# Substitutions in a nanobody designed against an HNH endonuclease

The target was an HNH endonuclease: MECSCTINIDHEGGPDCYREKIVTARKKHRCYECFQDIQPGEQYEYVSGIWDGDPQAYKTCLDCKSIRDTFFDSWTYTQVWDDFHDNFYLEDIPESCISKLTPGSRDRVCEWIESGWEDEGYSQYDQARKEGR

The starting nanobody, numbered sequentially along its chain, was: QVQLVETGGGLVQPGGSLKLSCAASGSTSGIQKMGWYRQAPGKQRELVATMADDISTISEDSVKGRFTISRDNAKNTVYLQMNSLKPEDTAVYYCNAWDFTLGPKRYWGQGTQVTVSS

The predicted pose of the binder on its target:
């Protein structure tokens, strides 16, 4: 059965003059989703366009691109991780969807969800469970 | 290790303005992105805006053109300038911050109430 993992983040309209390409970095850049370094020699996605009258360009490392393309039909650049953590929980994600990720992305998704899950483990739900048993 | 403190909330009439501030303290050297969520009574918390480096993004369509996010790097402080406020903007506004260097770790502030009412 094919993985059906994507959600649609609804927005009014999309960019004008949209272009995207995979490029090889000739110098250090930063990913605009996770803000980690993209080293010289690494590939990344470069997009450009006009959003609401404003020209913008975005650089996305291939691991963040893998996560984005696996889990979203539409997105807001720079906010993929916010939307991912807001809409997905590790226990709710089919393994077939995880297996579509690049190896680096797969490890990162598992670590990142687990880390966020642990940090939010003092939620009112968790505290009520401890108290109300 | 990171504490976020929001200020600037309050009661304002429709059409008015407020500027929210969120100051990060503690182990802040790894913070790369900060942003604002809001939660209205009986509704899910929603992402409003994010700011990282020089890149600002307004995510909620209903506030585009009215809200602006900015940052003071020297103080690890983000601001949300809210103009032309409407009753629909009434919510608790939460600051958050991301540290992606040690695995993605997200921090939340306590929230500040914004009430738009005549």
């Amino acid at each position: 059965m094919e993985c059906s993992c994507t959600i649609n983040i609804d927005h009014e309209g999309g960019p004008d003059c949209y272009r995207e390409k995979i490029v090889t970095a000739r110098k250090k850049h930063r990913c605009y989703e996770c803000f980690q370094d993209i080293q010289p020699g690494e590939q990344y996605e470069y997009v450009s366009g006009i959003w609401d009258g404003d020209p913008q360009a975005y650089k996305t490392c291939l691991d963040c691109k893998s996560i984005r393309d696996t889990f979203f039909d539409s997105w807001t650049y720079t906010q993929v991780w916010d939307d991912f953590h807001d809409n997905f929980y590790l226990e709710d994600i089919p393994e077939s969807c995880i297996s579509k990720l690049t190896p680096g992305s797969r490890d990162r998704v598992c670590e990142w969800i687990e880390s966020g899950w642990e940090d939010e483990g003092y939620s009112q739900y968790d505290q009520a469970r401890k108290e109300g048993r | 290790q990171v504490q976020l403190v929001e200020t600037g909330g309050g009661l304002v009439q429709p059409g008015g303005s407020l500027k929210l501030s969120c100051a990060a303290s503690g182990s802040t050297s790894g913070i790369q992105k900060m942003g604002w969520y809001r939660q209205a009574p009986g509704k899910q918390r929603e992402l409003v805006a994010t700011m990282a480096d020089d890149i600002s993004t307004i995510s909620e369509d209903s506030v585009k053109g009215r809200f602006t996010i900015s940052r003071d790097n020297a103080k690890n402080t983000v601001y949300l300038q809210m103009n032309s406020l409407k009753p629909e903007d009434t919510a608790v506004y939460y600051c958050n911050a991301w540290d992606f260097t040690l695995g993605p770790k997200r921090y939340w502030g306590q929230g500040t109430q914004v009430t738009v009412s005549s």

All structures and outcomes below were computed from models of the binding interface, and none was measured.

## 1. Phe100→Leu

Binder Phe100, in CDR3, lay against target Cys34 and Trp81. With Phe100→Leu, predicted affinity fell, and the starting design remained the baseline. Leucine kept both neighbors, reached target Phe35 and made a backbone hydrogen bond to Gln36. In the framework, Tyr37 switched its hydrogen bond from target Asp86 to Asp82, and Leu47 lost contact with Asp82. An aromatic ring probably suited the surface beside Trp81 better than a smaller, branched side chain.

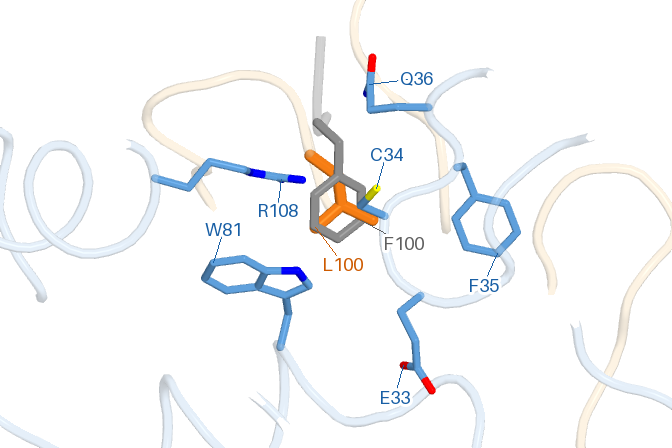
Phe100→Leu near target Cys34, Phe35, Gln36 and Trp81, with the old side chain gray, the new one orange and target residues blue. Throughout, dashed lines are the polar contacts of just the one model drawn; the text counts only contacts that most of the models share.

## 2. Thr57→Tyr/Trp98→Ala/Pro104→Met

In CDR2, Thr57 hydrogen-bonded to target Thr78 and Gln79. In CDR3, Trp98 contacted target Trp81, Asp82 and His85, while Pro104 met Trp112 and made a backbone hydrogen bond to Ser115. Predicted affinity was essentially unchanged, and the baseline was kept. Tyr57 rested against target Thr76 and Gln79 without the hydrogen bonds, Ala98 made no persistent contact, and Met104 reached Trp81. Gains may have offset losses, or Trp98 may have mattered less than its contacts suggested.

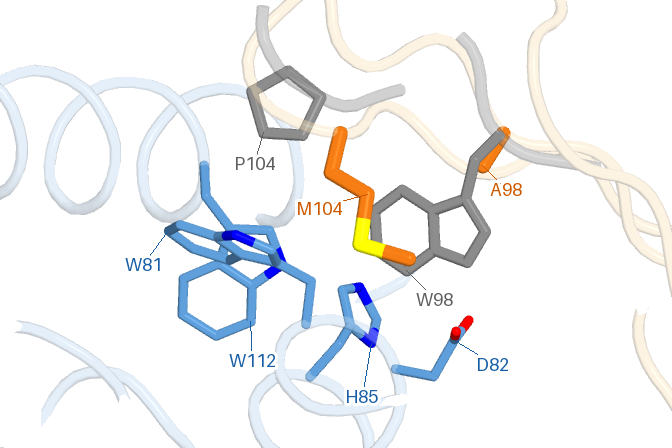
Trp98→Ala and Pro104→Met with target Trp81, Asp82, His85 and Trp112.

## 3. Ile55→Leu/Pro104→Ile

Binder Ile55, in CDR2, touched target Tyr32, and Pro104 sat against target Trp112. The design was a far poorer predicted binder and was dropped. It could not be placed reliably on the target, so contacts offered no explanation. Removing proline may have loosened CDR3, although other designs tolerated its loss.

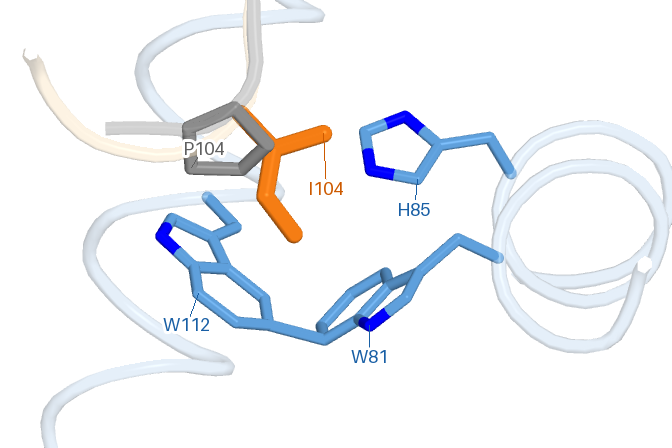
Pro104→Ile, overlaid on the earlier design's pose, with target Trp81, His85 and Trp112.

## 4. Gln32→Lys/Phe100→Arg

Gln32, in CDR1, contacted target Phe35, while binder Phe100 covered target Cys34 and Trp81. Predicted affinity fell sharply, leaving the baseline in place. No dependable binding orientation emerged. Positive charges may have been costly to bury against this largely nonpolar patch, but neither substitution was tested alone.

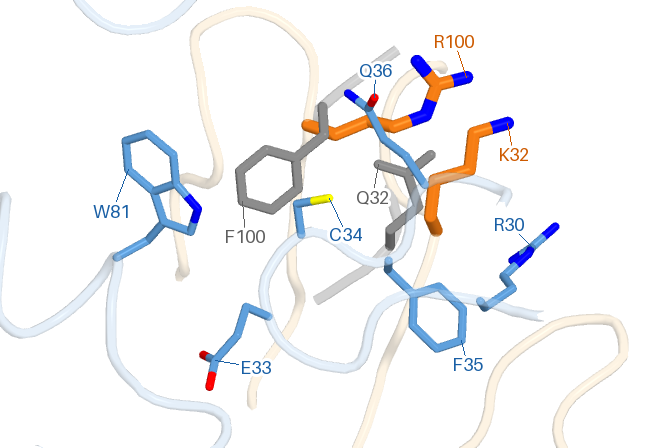
Gln32→Lys and Phe100→Arg with target Arg30, Cys34, Phe35 and Trp81.

## 5. Thr101→Asn/Pro104→Phe

In CDR3, Thr101 only grazed target Gln36, and Pro104 contacted target Trp112 and Ser115. This design was predicted to bind more tightly and became the baseline. Asn101 hydrogen-bonded to Gln36, and Phe104 settled against target Cys34, Trp81 and Arg108. The pairing of amide side chains, the added aromatic surface or both could have supplied the gain.

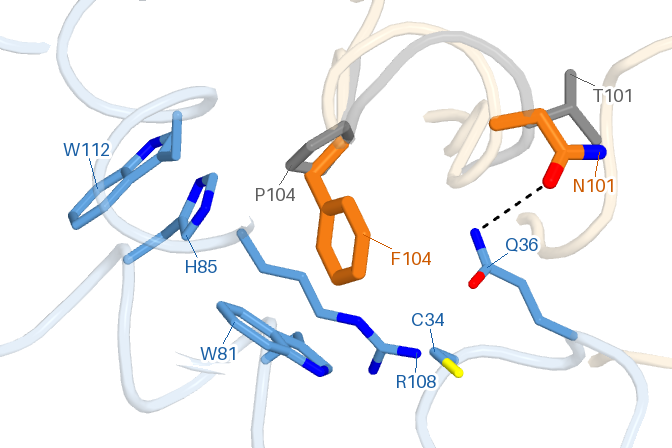
Thr101→Asn and Pro104→Phe with target Cys34, Gln36, Trp81 and Arg108.

## 6. Thr57→His/Phe100→Leu/Phe104→Met

Binder Thr57 hydrogen-bonded to target Thr78 and Gln79. Both CDR3 phenylalanines lay against target Cys34 and Trp81, with Phe104 also reaching Arg108. The result was a much poorer predicted binder and was not carried forward. Its placement was too uncertain to assign contacts. Phe100→Leu had been unfavorable alone and probably contributed, while the shares of the other substitutions were unresolved.

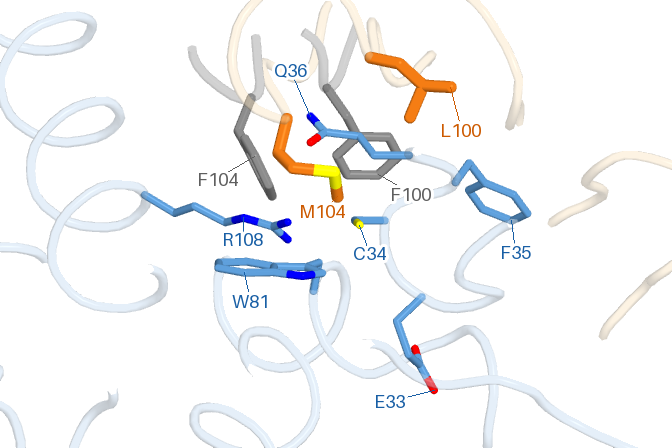
Phe100→Leu and Phe104→Met with target Cys34, Trp81 and Arg108.

## 7. Ser59→Arg

Ser59, in CDR2, formed a hydrogen bond with target Gln79. Predicted affinity rose with Ser59→Arg, which joined the baseline. Arginine preserved that bond and added a salt bridge to target Asp83. Framework Asp61 also lost both a hydrogen bond to the backbone of target Glu12 and its close approach to that residue's negative charge. The likeliest source of the gain was a long, positive side chain able to engage Gln79 and Asp83 together.

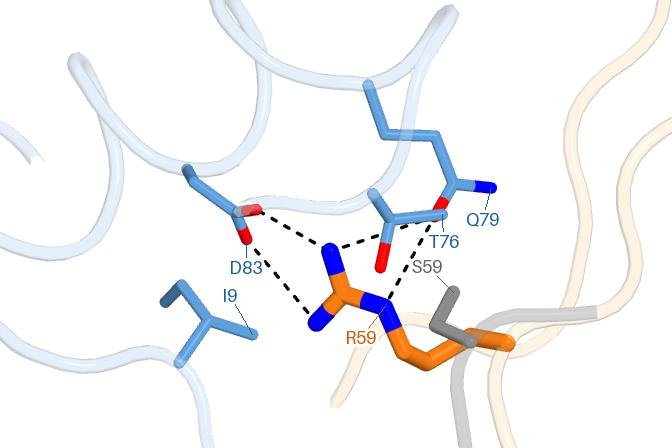
Ser59→Arg with target Gln79 and Asp83.

## 8. Asn96→Ser/Asn101→His

In CDR3, Asn96 made marginal contact with target Asp82, and Asn101 hydrogen-bonded to target Gln36. The design was predicted to bind about as tightly as the baseline, which was retained. Ser96 had no lasting target contact, and His101 leaned against Gln36 without the hydrogen bond. This suggested that Asn96 contributed little and that close contact with Gln36 could stand in for the bond.

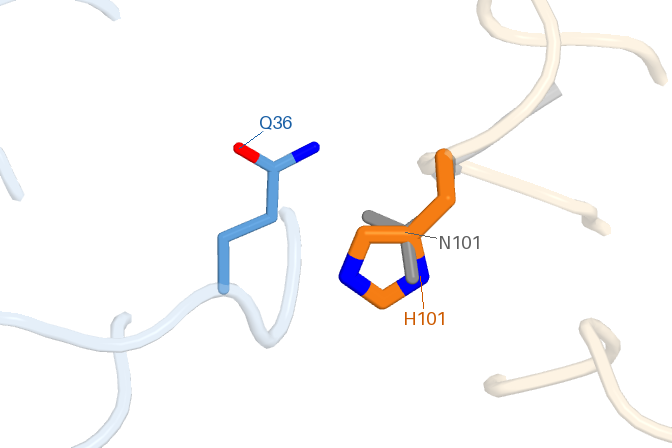
Asn101→His with target Gln36.

## 9. Thr28→Val/Phe104→Ser/Arg106→Gln

Thr28, in CDR1, had no consistent contact with the target. In CDR3, Phe104 touched target Cys34, Trp81 and Arg108, while Arg106 lay against His85 and formed a salt bridge with Asp86. The combination was a better predicted binder, and all three substitutions entered the baseline.

Ser104 still touched Trp81, and both Ser104 and Gln106 hydrogen-bonded to His85, whereas Val28 remained uninvolved. The salt bridge to Asp86 disappeared, as did one between binder Lys105 and target Asp119. Hydrogen bonding to the histidine may have outweighed these losses, although no single substitution could be credited.

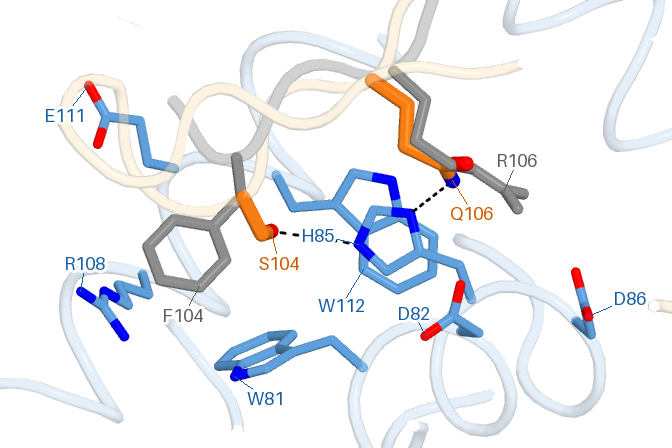
Phe104→Ser and Arg106→Gln with target Trp81, His85, Asp86 and Arg108.

## 10. Asp53→Gly

Asp53, in CDR2, formed a salt bridge with target Arg30 and contacted Phe35. The Asp53→Gly design was predicted to bind more weakly and was set aside. Glycine lost the salt bridge and only brushed Phe35, and the hydrogen bond from binder Ser104 to target His85 also disappeared. The missing charge pair was the probable cause, perhaps compounded by a more flexible loop.

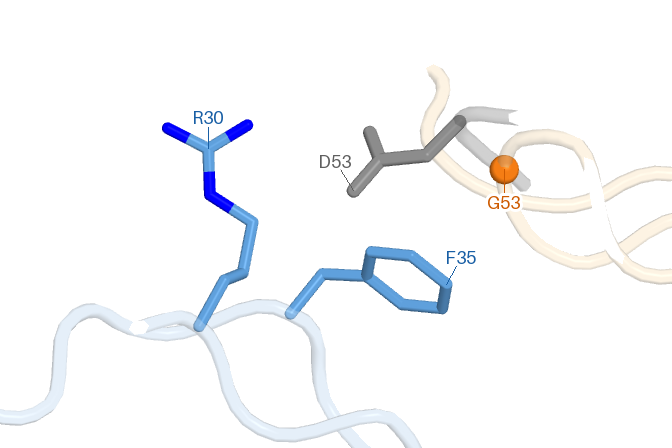
Asp53→Gly with target Arg30 and Phe35.

## 11. Asp53→Arg/Leu102→Val/Gly103→Tyr

Binder Asp53 was paired with target Arg30. In CDR3, Leu102 lightly touched target Glu111, and the backbone of Gly103 hydrogen-bonded to Arg108. Predicted affinity fell steeply, and the baseline stood. Arg53 placed a positive charge near Arg30, while Val102 made no stable contact. Tyr103 kept the backbone bond and spread over target Asp107, Arg108 and Glu111. Trading attraction for repulsion at position 53 probably hurt, though the CDR3 substitutions may also have contributed.

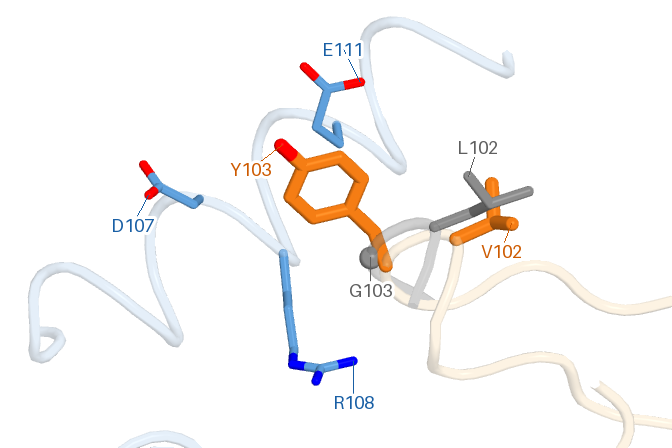
Leu102→Val and Gly103→Tyr with target Asp107, Arg108 and Glu111.

## 12. Arg59→Glu/Asn101→Leu/Leu102→Phe

Binder Arg59 engaged target Gln79 and Asp83, Asn101 hydrogen-bonded to target Gln36, and Leu102 skimmed target Glu111. The design was predicted to bind far more weakly and was discarded. Modelling gave no trustworthy arrangement of the complex. Glutamate would be expected to repel Asp83, and a leucine side chain cannot hydrogen-bond to Gln36, so either could have contributed.

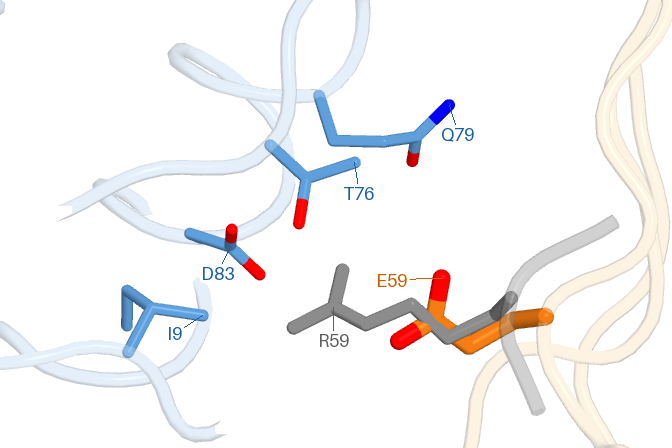
Arg59→Glu with target Gln79 and Asp83.

## 13. Phe100→Leu

In the current baseline, binder Phe100 contacted target Cys34, Gln36 and Trp81. Phe100→Leu again gave a poorer predicted binder, and phenylalanine was retained. Leucine made only a backbone hydrogen bond to Gln36, and binder Ser104 lost its contacts with target Trp81 and His85, although Lys105 regained its salt bridge to target Asp119. A decline in two backgrounds supported a preference for the larger aromatic side chain.

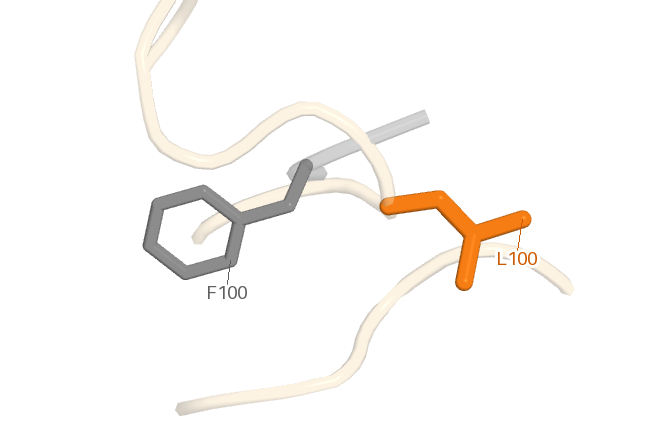
Phe100→Leu, with the earlier binder overlaid on the new pose and no target residue near enough to be drawn.

## 14. Ala52→Phe/Gly103→His

Ala52, in CDR2, sat against target Phe35, and binder Gly103 made a backbone hydrogen bond to target Arg108. A large fall in predicted affinity followed, and neither substitution was kept. Phe52 still contacted Phe35, but His103 lost the bond and made only glancing contact with target Glu111, Trp112 and Ser115. Binder Ile55, Phe100 and Ser104 each lost an interaction, while framework Arg45 gained a salt bridge to target Asp86. Bulky rings at these formerly small positions may have displaced the loops.

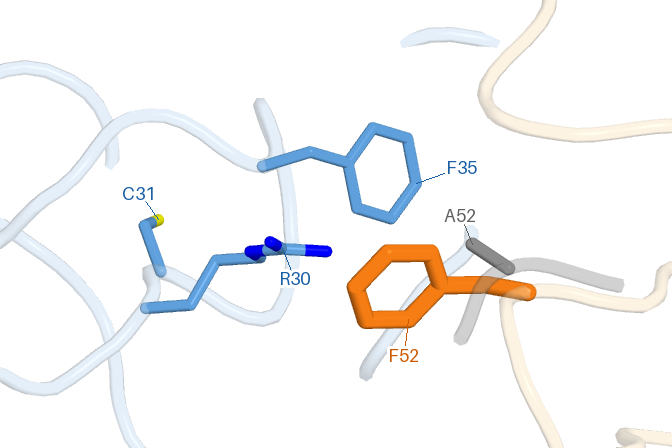
Ala52→Phe with target Arg30, Cys31 and Phe35.

## 15. Thr57→Gln/Arg59→Asp

Binder Thr57 hydrogen-bonded to target Thr78 and Gln79, and Arg59 bridged target Gln79 and Asp83. This design was a much poorer predicted binder, so the baseline was unchanged. Gln57 kept only the bond to Thr78, while Asp59 bonded to Gln79 without a salt bridge. Framework Tyr37 moved from target Asp86 to Asp82, which binder Leu47 no longer touched. Charge reversal near an acidic helix and the loss of threonine's hold on Gln79 were both plausible causes.

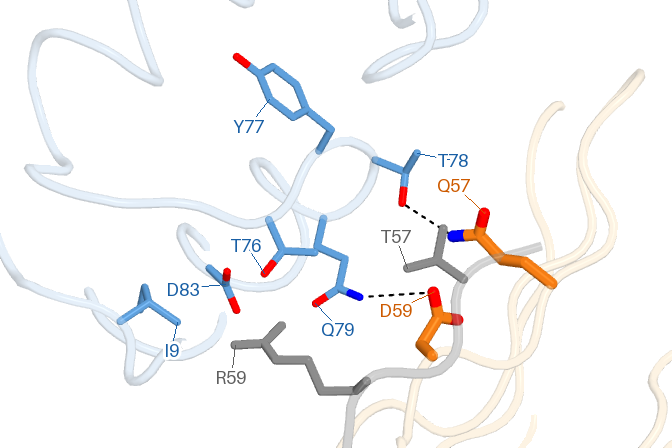
Thr57→Gln and Arg59→Asp with target Thr78, Gln79 and Asp83.

## 16. Arg59→Phe/Leu102→Phe/Ser104→Arg

Binder Arg59 bonded to target Gln79 and Asp83, and Leu102 just reached target Glu111. Ser104 touched target Trp81 and hydrogen-bonded to His85. The design was predicted to bind much more weakly and was not adopted. Its position on the target was unresolved, leaving the new contacts unknown. Phenylalanine could not have reproduced the polar bonds of Arg59, and Arg104 may have been repelled by target Arg108.

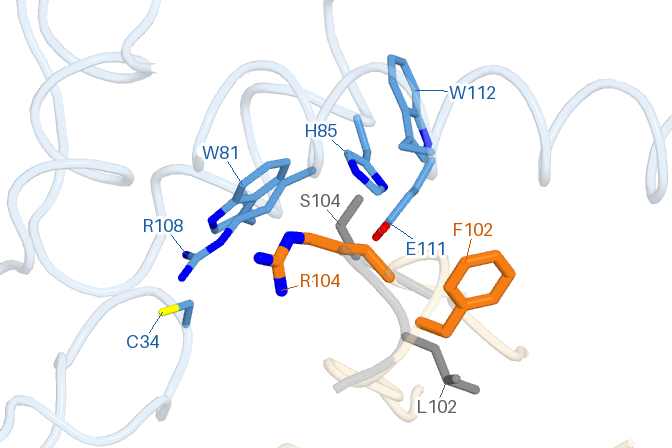
Leu102→Phe and Ser104→Arg with target Trp81, His85, Arg108 and Glu111.

## Final design and target preferences

The best design carried Thr28→Val/Ser59→Arg/Thr101→Asn/Pro104→Ser/Arg106→Gln, accumulated in designs 5, 7 and 9. It was predicted to bind far more tightly than the starting nanobody, and its interface was modelled with confidence.

Its sequence was: QVQLVETGGGLVQPGGSLKLSCAASGSVSGIQKMGWYRQAPGKQRELVATMADDISTIREDSVKGRFTISRDNAKNTVYLQMNSLKPEDTAVYYCNAWDFNLGSKQYWGQGTQVTVSS

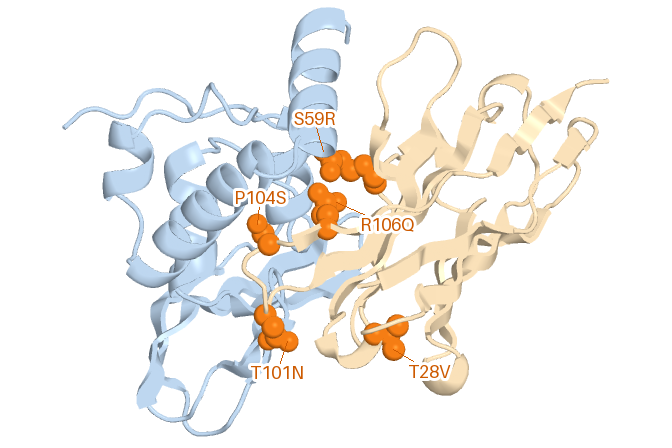
The whole final complex, with the target pale blue, the binder pale orange and side chains that differ from the start shown as orange spheres.

The predictions favored matching charges locally. The clearest cases were binder Arg59, opposite target Gln79 and Asp83, and binder Asp53, opposite target Arg30, each supported by a single substitution. Single substitutions also favored phenylalanine over leucine at binder position 100, against target Cys34 and Trp81.

Evidence from combined substitutions favored neutral polar side chains in CDR3: asparagine, or possibly histidine, at 101 facing target Gln36, and Ser104 and Gln106 facing target His85. The best predicted binder also kept small residues at 52 and 103, and Thr57 for hydrogen bonds to target Thr78 and Gln79. Binder Gln32 and Ile55 covered target Phe35, while Lys33, Tyr37 and Trp98 engaged the target helix spanning Trp81 to Asp86, although the individual contributions of these residues were not established.

The predictions argued against removing the charge at 53 or replacing the ring at 100. Less certainly, because the substitutions came in groups, they disfavored acidic or aromatic residues at 59, positive charges at 32, 53, 100 or 104, and bulky side chains at 52 or 103.